The target is a STAS domain-containing protein from Micromonosporaceae.

Target sequence: MTATLAVGATLTRADIPALCADLALLLRDHPARVVVIDVAVARPDVVTAEAVARLRLTARRHGSRLVVTGAGPDLVGLLNLLGLGPGDP

Starting nanobody, numbered sequentially along the chain: QVQLVESGGGLVQPGGSLRLSCAASRSLGFAKYMGWYRQAPGKERESVASHRIFEDPKYADSVKGRFTISRDNAKNTVYLQMNSLKPEDTAVYYCTTERFSEREPSWGQGTQVTVSS

Predicted structure:
């Protein structure tokens, strides 16, 4: 079963710790899930990239894999430039 | 703390439709629970619609088939679509959400819906 969450265009750096805490608690209550993060409407900026990176780390630490969908070329490019490319363990 | 602001209320004739919006001040993210409550004059606040993550939405019997809860995560907004409105739907409608990482639900200040000729 898959948990899918969307990142909106209004995400701030201050939101990231709470998103990670939400994810950790969600995975504790619902283990062994694939987490899908939909970034189609997110800004292609470093705040979004940081959120993806930290959410991916959180998912991995709970035995889950984070899949990112909806990333446009600018965000993909930014993630790759920062060493945060899709599928990194 | 997430701040919630409802909008979309107003005066509407019986049989009409309204869509209430509940805008969140920051990401709703992995919201565990979202809901709409209403309170009519002289009555207790009652649950109208709710949606717990990974479950189907639930509705009060009095609105089932007429109201639909939904959300647009891109806009951090929860909606209540209200169709076939009746005078007994007249109330102040409140939005509420609860996140996994915070143990207290957030509430909006309410929006008035009045169904009258």
């Amino acid at each position: 079963m898959t948990a899918t969450l969307a990142v909106g265009a209004t995400l701030t750096r201050a939101d990231i710790p709470a998103l990670c805490a939400d994810l950790a608690l969600l995975l504790r209550d619902h283990p062994a899930r694939v987490v899908v993060i939909d970034v189609a409407v997110a800004r292609p900026d470093v705040v979004t990239a940081e959120a993806v990176a930290r959410l991916r780390l959180t998912a991995r630490r709970h035995g889950s894999r984070l899949v990112v969908t909806g990333a446009g070329p600018d965000l993909v490019g930014l993630l790759n430039l920062l060493g945060l490319g899709p599928g990194d363990p | 703390q997430v701040q919630l602001v409802e909008s979309g209320g107003g005066l509407v004739q019986p049989g009409g439709s309204l869509r209430l919006s509940c805008a969140a001040s920051r990401s709703l993210g992995f919201a565990k629970y979202m809901g709409w409550y209403r309170q009519a004059p002289g009555k207790e606040r009652e649950s109208v619609a709710s949606h717990r993550i990974f479950e189907d939405p639930k509705y009060a019997d009095s609105v089932k088939g007429r109201f639909t809860i939904s959300r647009d995560n891109a806009k951090n907004t929860v909606y209540l679509q209200m169709n076939s409105l009746k005078p007994e739907d007249t109330a102040v409608y409140y939005c509420t959400t609860e996140r996994f990482s915070e143990r207290e639900p957030s509430w909006g200040q309410g929006t008035q819906v009045t169904v009258s000729s």

Every structure and binding outcome here is a computed prediction, not a measurement.

## Histidine at position 54

The first candidate puts histidine in place of Phe54 in the binder's CDR2, and the predicted effect is negative. Phenylalanine rests against the target's Ala3, Leu26 and His30. Histidine keeps two of these but loses Leu26, suggesting that a smaller, more polar ring suits this greasy patch less well. Phe54 stays.

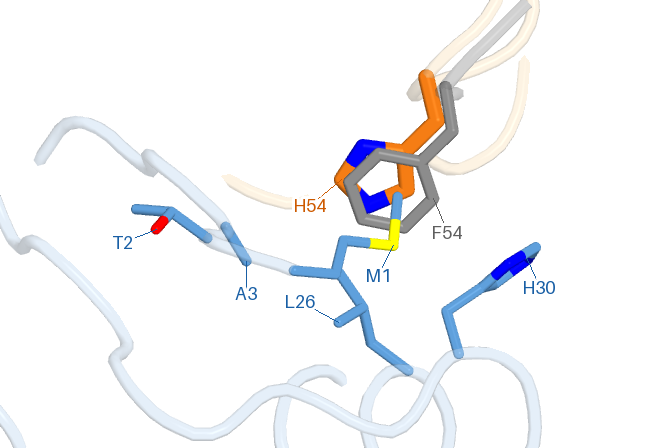
Histidine (new, orange) in place of Phe54 (old, gray), with target residues in blue, including Ala3, Leu26 and His30. Dashes in these pictures mark polar contacts in a single prediction; the text follows the consensus of the predictions, so the two can differ.

## Valine at position 29

With valine in place of Gly29 in CDR1, the predicted effect is neutral. Glycine only grazes the target's Leu5 and Leu19, while valine lies against Leu5, Ala6 and Val7. There is room for a side chain, but the added nonpolar contact brings no evident benefit, and glycine is kept.

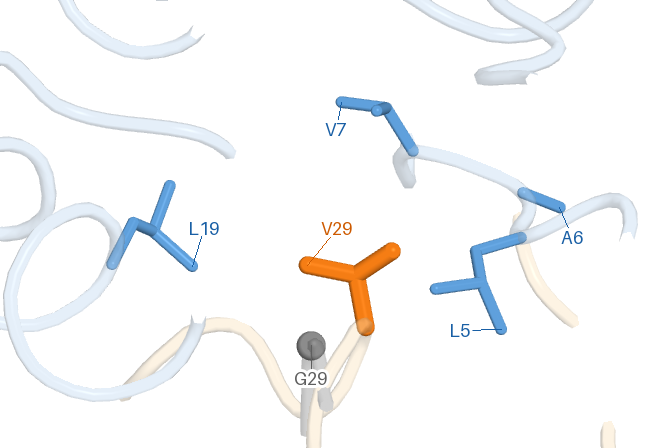
Valine in place of Gly29, with the target's Leu5, Ala6, Val7 and Leu19.

## Lysine at position 54

Lysine in place of Phe54 has a negative predicted effect. Its placement is too uncertain to say what becomes of the ring's contacts with the target's Ala3, Leu26 and His30. A flexible, charged chain is plausibly a poor substitute on this largely nonpolar surface, so phenylalanine remains.

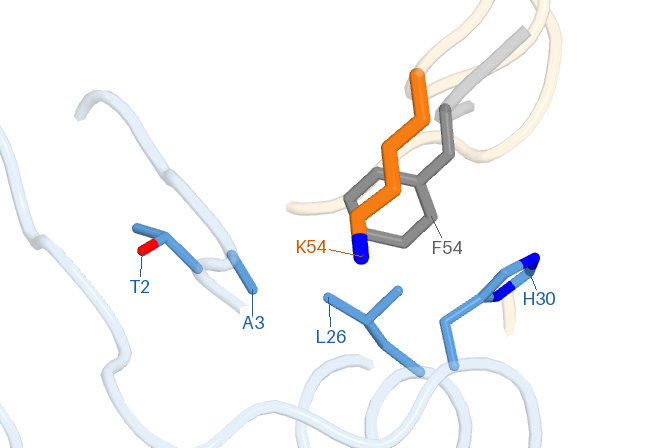
Lysine in place of Phe54, with the target's Ala3, Leu26 and His30.

## Isoleucine at position 100

In CDR3, this candidate has isoleucine in place of Phe100. The predicted effect is negative. Phenylalanine lies along a target helix, touching Asp22, Leu25 and Leu26, but the model gives no reliable arrangement for isoleucine. Both are hydrophobic, so the ring's reach or flat shape may be what matters. The replacement is dropped.

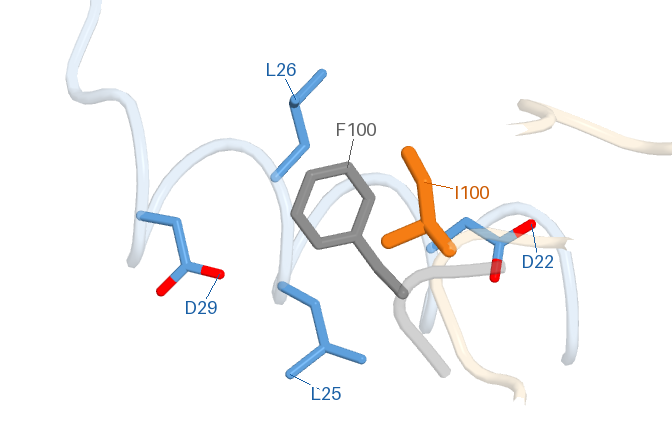
Isoleucine in place of Phe100, with the target's Asp22, Leu25 and Leu26.

## Tyrosine at position 27

For tyrosine in place of Ser27 in CDR1, the predicted effect is positive. Serine hardly reaches the target's Asp15 and Leu19. Tyrosine settles against both, adds Gly8 and Leu11, and hydrogen-bonds to the Gly8 backbone. The gain probably comes from filling the space between a target loop and helix with a ring that also carries a polar tip. This becomes the best design so far.

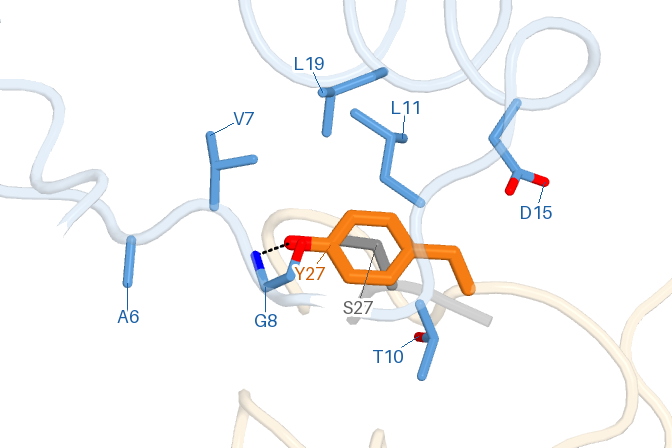
Tyrosine in place of Ser27, with the target's Gly8, Leu11, Asp15 and Leu19.

## Lysine at position 53

Building on Tyr27, the next candidate has lysine in place of Ile53 in CDR2. The predicted effect is negligible. Isoleucine only brushes the target's Leu5, Leu26 and His30. Lysine leans on Leu5, and the binder's Ser101 picks up contact with the target's Asp22. Tolerance of such different side chains suggests that position 53 contributes little, and isoleucine stays.

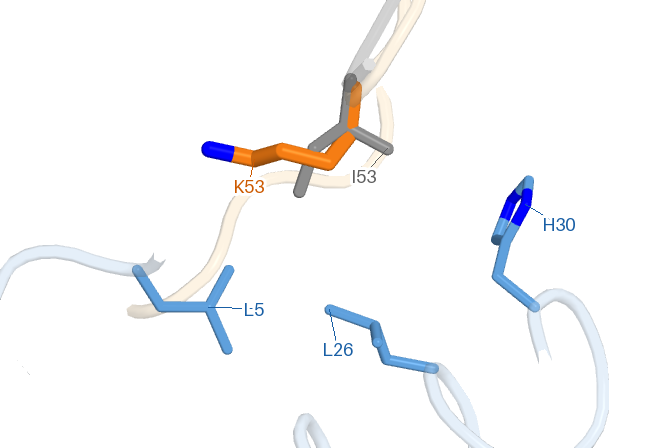
Lysine in place of Ile53, with the target's Leu5, Leu26 and His30.

## Lysine at position 99

Lysine in place of Arg99 in CDR3 is predicted to make little difference. Each sits against the target's Asp22 and forms a salt bridge with it, although with lysine the binder's Phe30 no longer touches that aspartate. Either positive charge appears to serve, and Arg99 is retained.

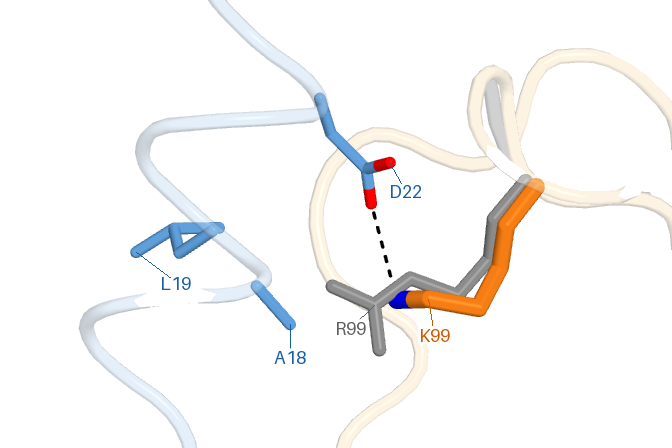
Lysine in place of Arg99, with the target's Ala18, Leu19 and Asp22.

## Tyrosine at position 30

Tyrosine in place of Phe30 in CDR1 has a strongly negative predicted effect. Phenylalanine nestles among the target's Leu5, Leu19, Asp22, Leu23 and Leu55. Tyrosine loses Leu55, and the binder's Phe100 comes away from the target's His30. The added hydroxyl finds no hydrogen bond to the target, and burying it among leucines is probably costly. Phe30 stays.

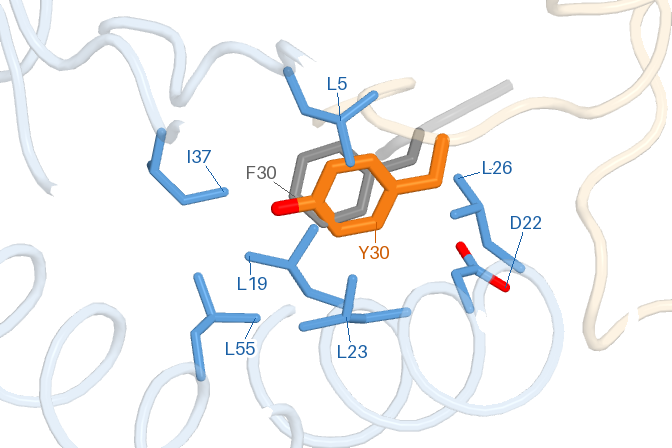
Tyrosine in place of Phe30, with the target's Leu5, Leu19, Asp22, Leu23 and Leu55.

## Tyrosine at position 100

The predicted effect of tyrosine in place of Phe100 is neutral. In the best design so far, phenylalanine touches the target's Asp22, Leu25, Leu26 and His30. Tyrosine keeps the first three, reaches Asp29 and hydrogen-bonds to His30, while the binder's framework residue Ala74 loses the target's Val41. This site has polar neighbours, which may explain why it accepts a hydroxyl when position 30 does not. With no clear gain, Phe100 remains.

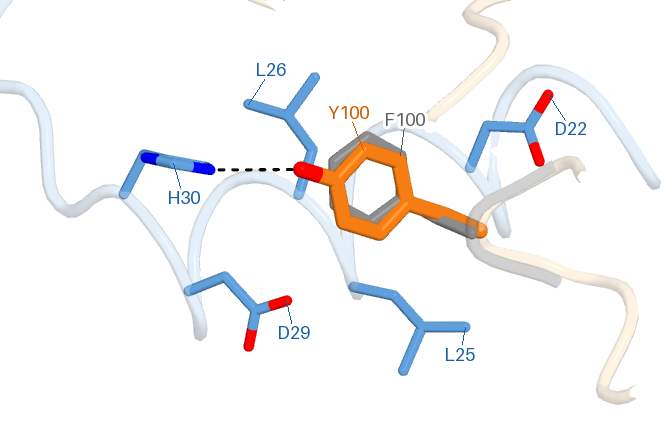
Tyrosine in place of Phe100, with the target's Asp22, Leu25, Leu26, Asp29 and His30.

## Lysine at position 101

This candidate carries lysine in place of Ser101 in CDR3, and the predicted effect is strongly negative. Serine touches the target's Ala21 and hydrogen-bonds to Asp22 through both backbone and side chain. Lysine keeps only Ala21. Elsewhere, the binder's Phe30 loses the target's Leu23 and Leu55, and Arg99 no longer rests against Asp22.

A positive charge might seem a natural partner for aspartate, but the short serine apparently provides a geometry that the long lysine cannot. Serine is kept.

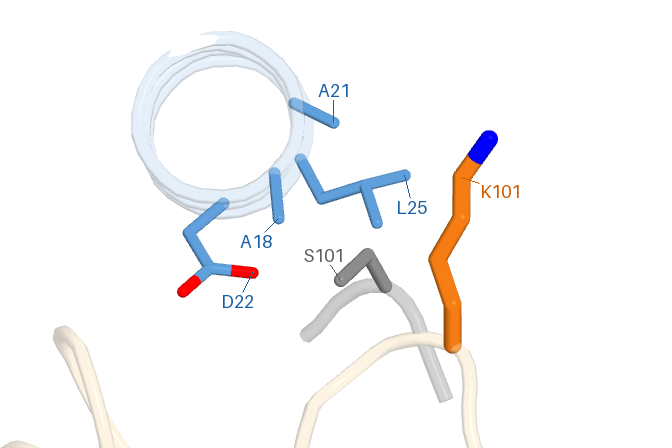
Lysine in place of Ser101, with the target's Ala21 and Asp22.

## Leucine at position 30

With leucine in place of Phe30, the predicted effect is large and negative. Leucine still meets the target's Leu5, Leu19, Asp22 and Leu23 but, like tyrosine, misses Leu55. Being nonpolar is apparently not enough, and the shorter side chain probably leaves part of the pocket empty. The binder keeps Phe30.

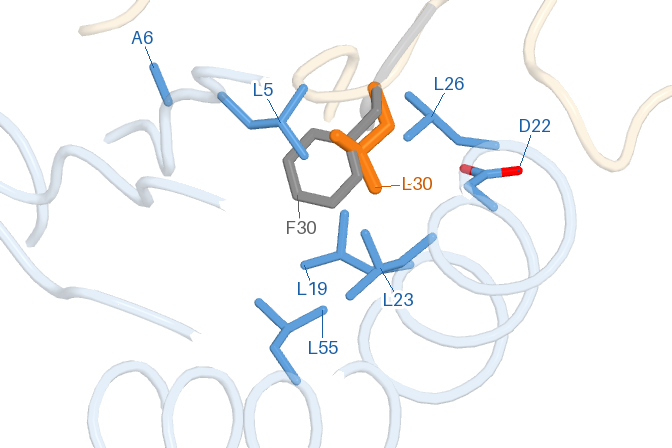
Leucine in place of Phe30, with the target's Leu5, Leu19, Asp22, Leu23 and Leu55.

## Glycine at position 27

Putting glycine in place of Tyr27 gives a negative predicted effect. The contacts with the target's Gly8, Leu11, Asp15 and Leu19 vanish along with the hydrogen bond to Gly8, leaving only a faint touch on Thr10. The binder's Ser101 gains contact with the target's Asp22, which evidently does not compensate. This supports the idea that tyrosine fills useful space, and it stays.

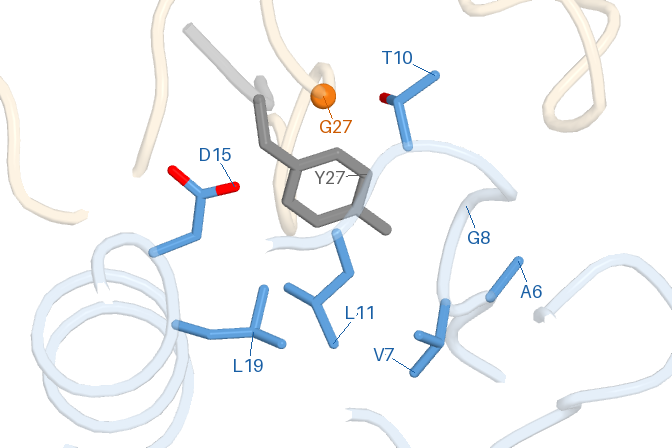
Glycine in place of Tyr27, with the target's Gly8, Thr10, Leu11, Asp15 and Leu19.

## Glutamate at position 29

Glutamate in place of Gly29 has a strongly positive predicted effect. Glycine here only skims the target's Leu19 and Asp22, whereas glutamate lies against Val7 and hydrogen-bonds to the Gly8 backbone. The binder's Tyr27 shifts too, leaving Gly8 to touch the target's Ala18 and hydrogen-bond to the backbone of Ala18 and Leu19. The binder's Phe30 and Arg99 stop pressing on Asp22.

Valine reached Val7 without benefit, so the gain plausibly comes from the new hydrogen bond, the resettled tyrosine or both. This candidate, with Tyr27 and Glu29, is now the best design so far.

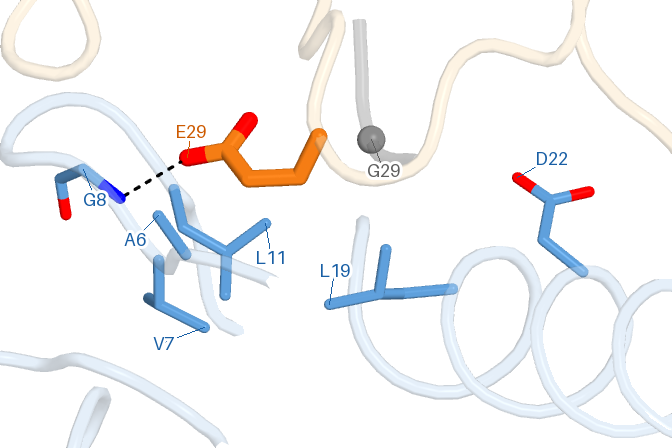
Glutamate in place of Gly29, with the target's Val7, Gly8, Leu19 and Asp22.

## Methionine at position 30

For methionine in place of Phe30, the predicted effect is negative. Phenylalanine now contacts the target's Leu5, Leu19, Leu23, Ile37 and Leu55. Methionine trades Ile37 for Leu26 and keeps the rest. Holding on to Leu55 may be why it costs less than tyrosine or leucine did in an earlier design, though a flexible chain probably fills the pocket less snugly than a rigid ring. Phe30 is retained.

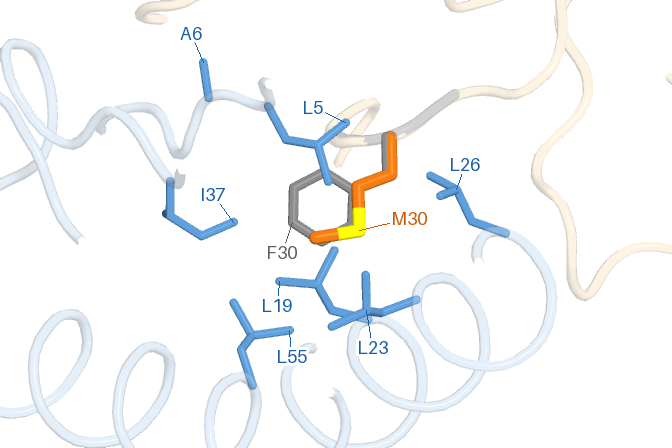
Methionine in place of Phe30, with the target's Leu5, Leu19, Leu23, Leu26, Ile37 and Leu55.

## Tryptophan at position 27

Next comes tryptophan in place of Tyr27, with a strongly negative predicted effect. Both rings touch the target's Leu11, Asp15, Ala18 and Leu19. Tryptophan also meets Asp22, but lacks tyrosine's hydrogen bonds to that residue and to the Ala18 and Leu19 backbone.

The binder's framework suffers as well: Asn73 loses the target's Ala6, while Ala74 and Asn76 lose hydrogen bonds to Ala9 and Thr10, respectively. The bulkier ring may be nudging the nanobody out of position, and tyrosine stays.

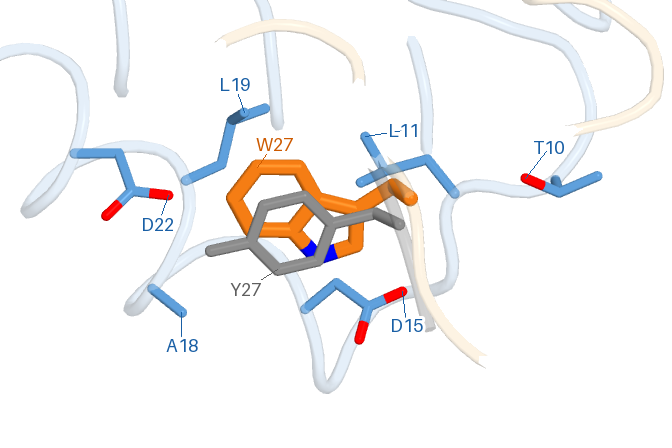
Tryptophan in place of Tyr27, with the target's Leu11, Asp15, Ala18, Leu19 and Asp22.

## Tyrosine at position 26

The predicted effect of tyrosine in place of Arg26 in CDR1 is strongly negative. Arginine forms a salt bridge with the target's Asp15, while tyrosine finds no lasting contact. The backbone hydrogen bond between the binder's Ala74 and the target's Ala9 also goes. The charge pair seems to secure this edge of the interface, so Arg26 is kept.

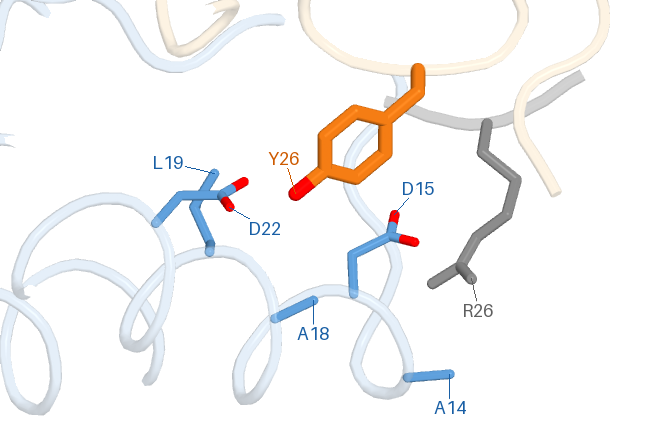
Tyrosine in place of Arg26, with the target's Ala14, Asp15 and Ala18.

## Arginine at position 27

With arginine in place of Tyr27, the predicted effect is large and negative. Arginine keeps the target's Leu11 and Asp15, forms a salt bridge with the latter and hydrogen-bonds to the backbone of Gly8 and Thr10. However, it gives up tyrosine's hold on Ala18, Leu19 and Asp22.

The binder's Phe30 regains contact with the target's Asp22 and Arg99 forms a salt bridge to it, but framework residues Asn73 and Ala74 lose the target's Ala6, Ala9 and Val41. The new polar contacts apparently cannot make up for the lost hold on the helix and the framework's support. Tyr27 remains.

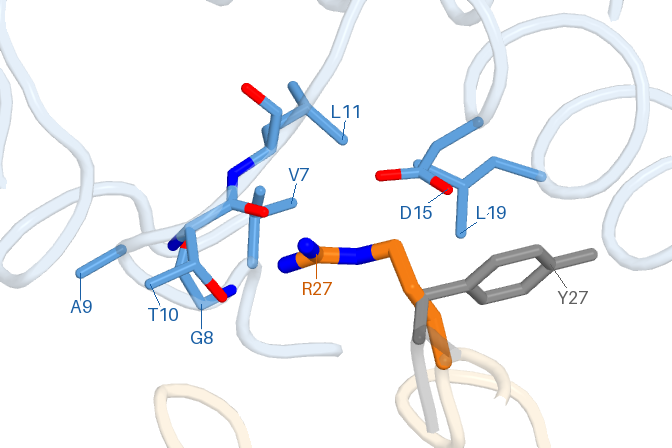
Arginine in place of Tyr27, with the target's Gly8, Thr10, Leu11, Asp15 and Leu19.

## What this target wants

The best design overall has tyrosine in place of Ser27 and glutamate in place of Gly29. Its predicted binding is far better than the starting nanobody's, and its interface is modelled with confidence.

Final sequence: QVQLVESGGGLVQPGGSLRLSCAASRYLEFAKYMGWYRQAPGKERESVASHRIFEDPKYADSVKGRFTISRDNAKNTVYLQMNSLKPEDTAVYYCTTERFSEREPSWGQGTQVTVSS

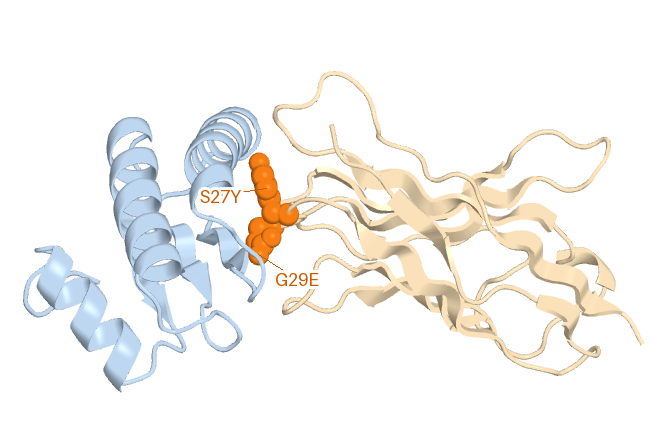
The final complex, with the target in pale blue, the binder in pale orange and the replaced side chains, Tyr27 and Glu29, as orange spheres.

The predictions favor a CDR1 that combines close nonpolar fit with well-placed polar groups. Phenylalanine at binder position 30 fills the pocket formed by the target's Leu5, Leu19, Leu23, Ile37 and Leu55. Tyrosine at 27 lies against the target's helix and hydrogen-bonds to it, glutamate at 29 reaches the backbone of the target's Gly8, and arginine at 26 pairs with its Asp15.

Beyond CDR1, they favor phenylalanine at 54 and either phenylalanine or tyrosine at 100, both positions bordering the target's Leu26 and His30, with a small serine at 101 to hydrogen-bond to its Asp22. Binder positions 53 and 99 tolerate lysine.

The predictions argue against adding a hydroxyl or losing the ring at 30, polar substitutes at 54, isoleucine at 100, lysine at 101 and removing the charge at 26. At 27, neither more bulk nor a positive charge stands in for tyrosine. Several of the costliest replacements also disturb the binder's framework residues Asn73, Ala74 or Asn76, so their hold on the target looks worth preserving.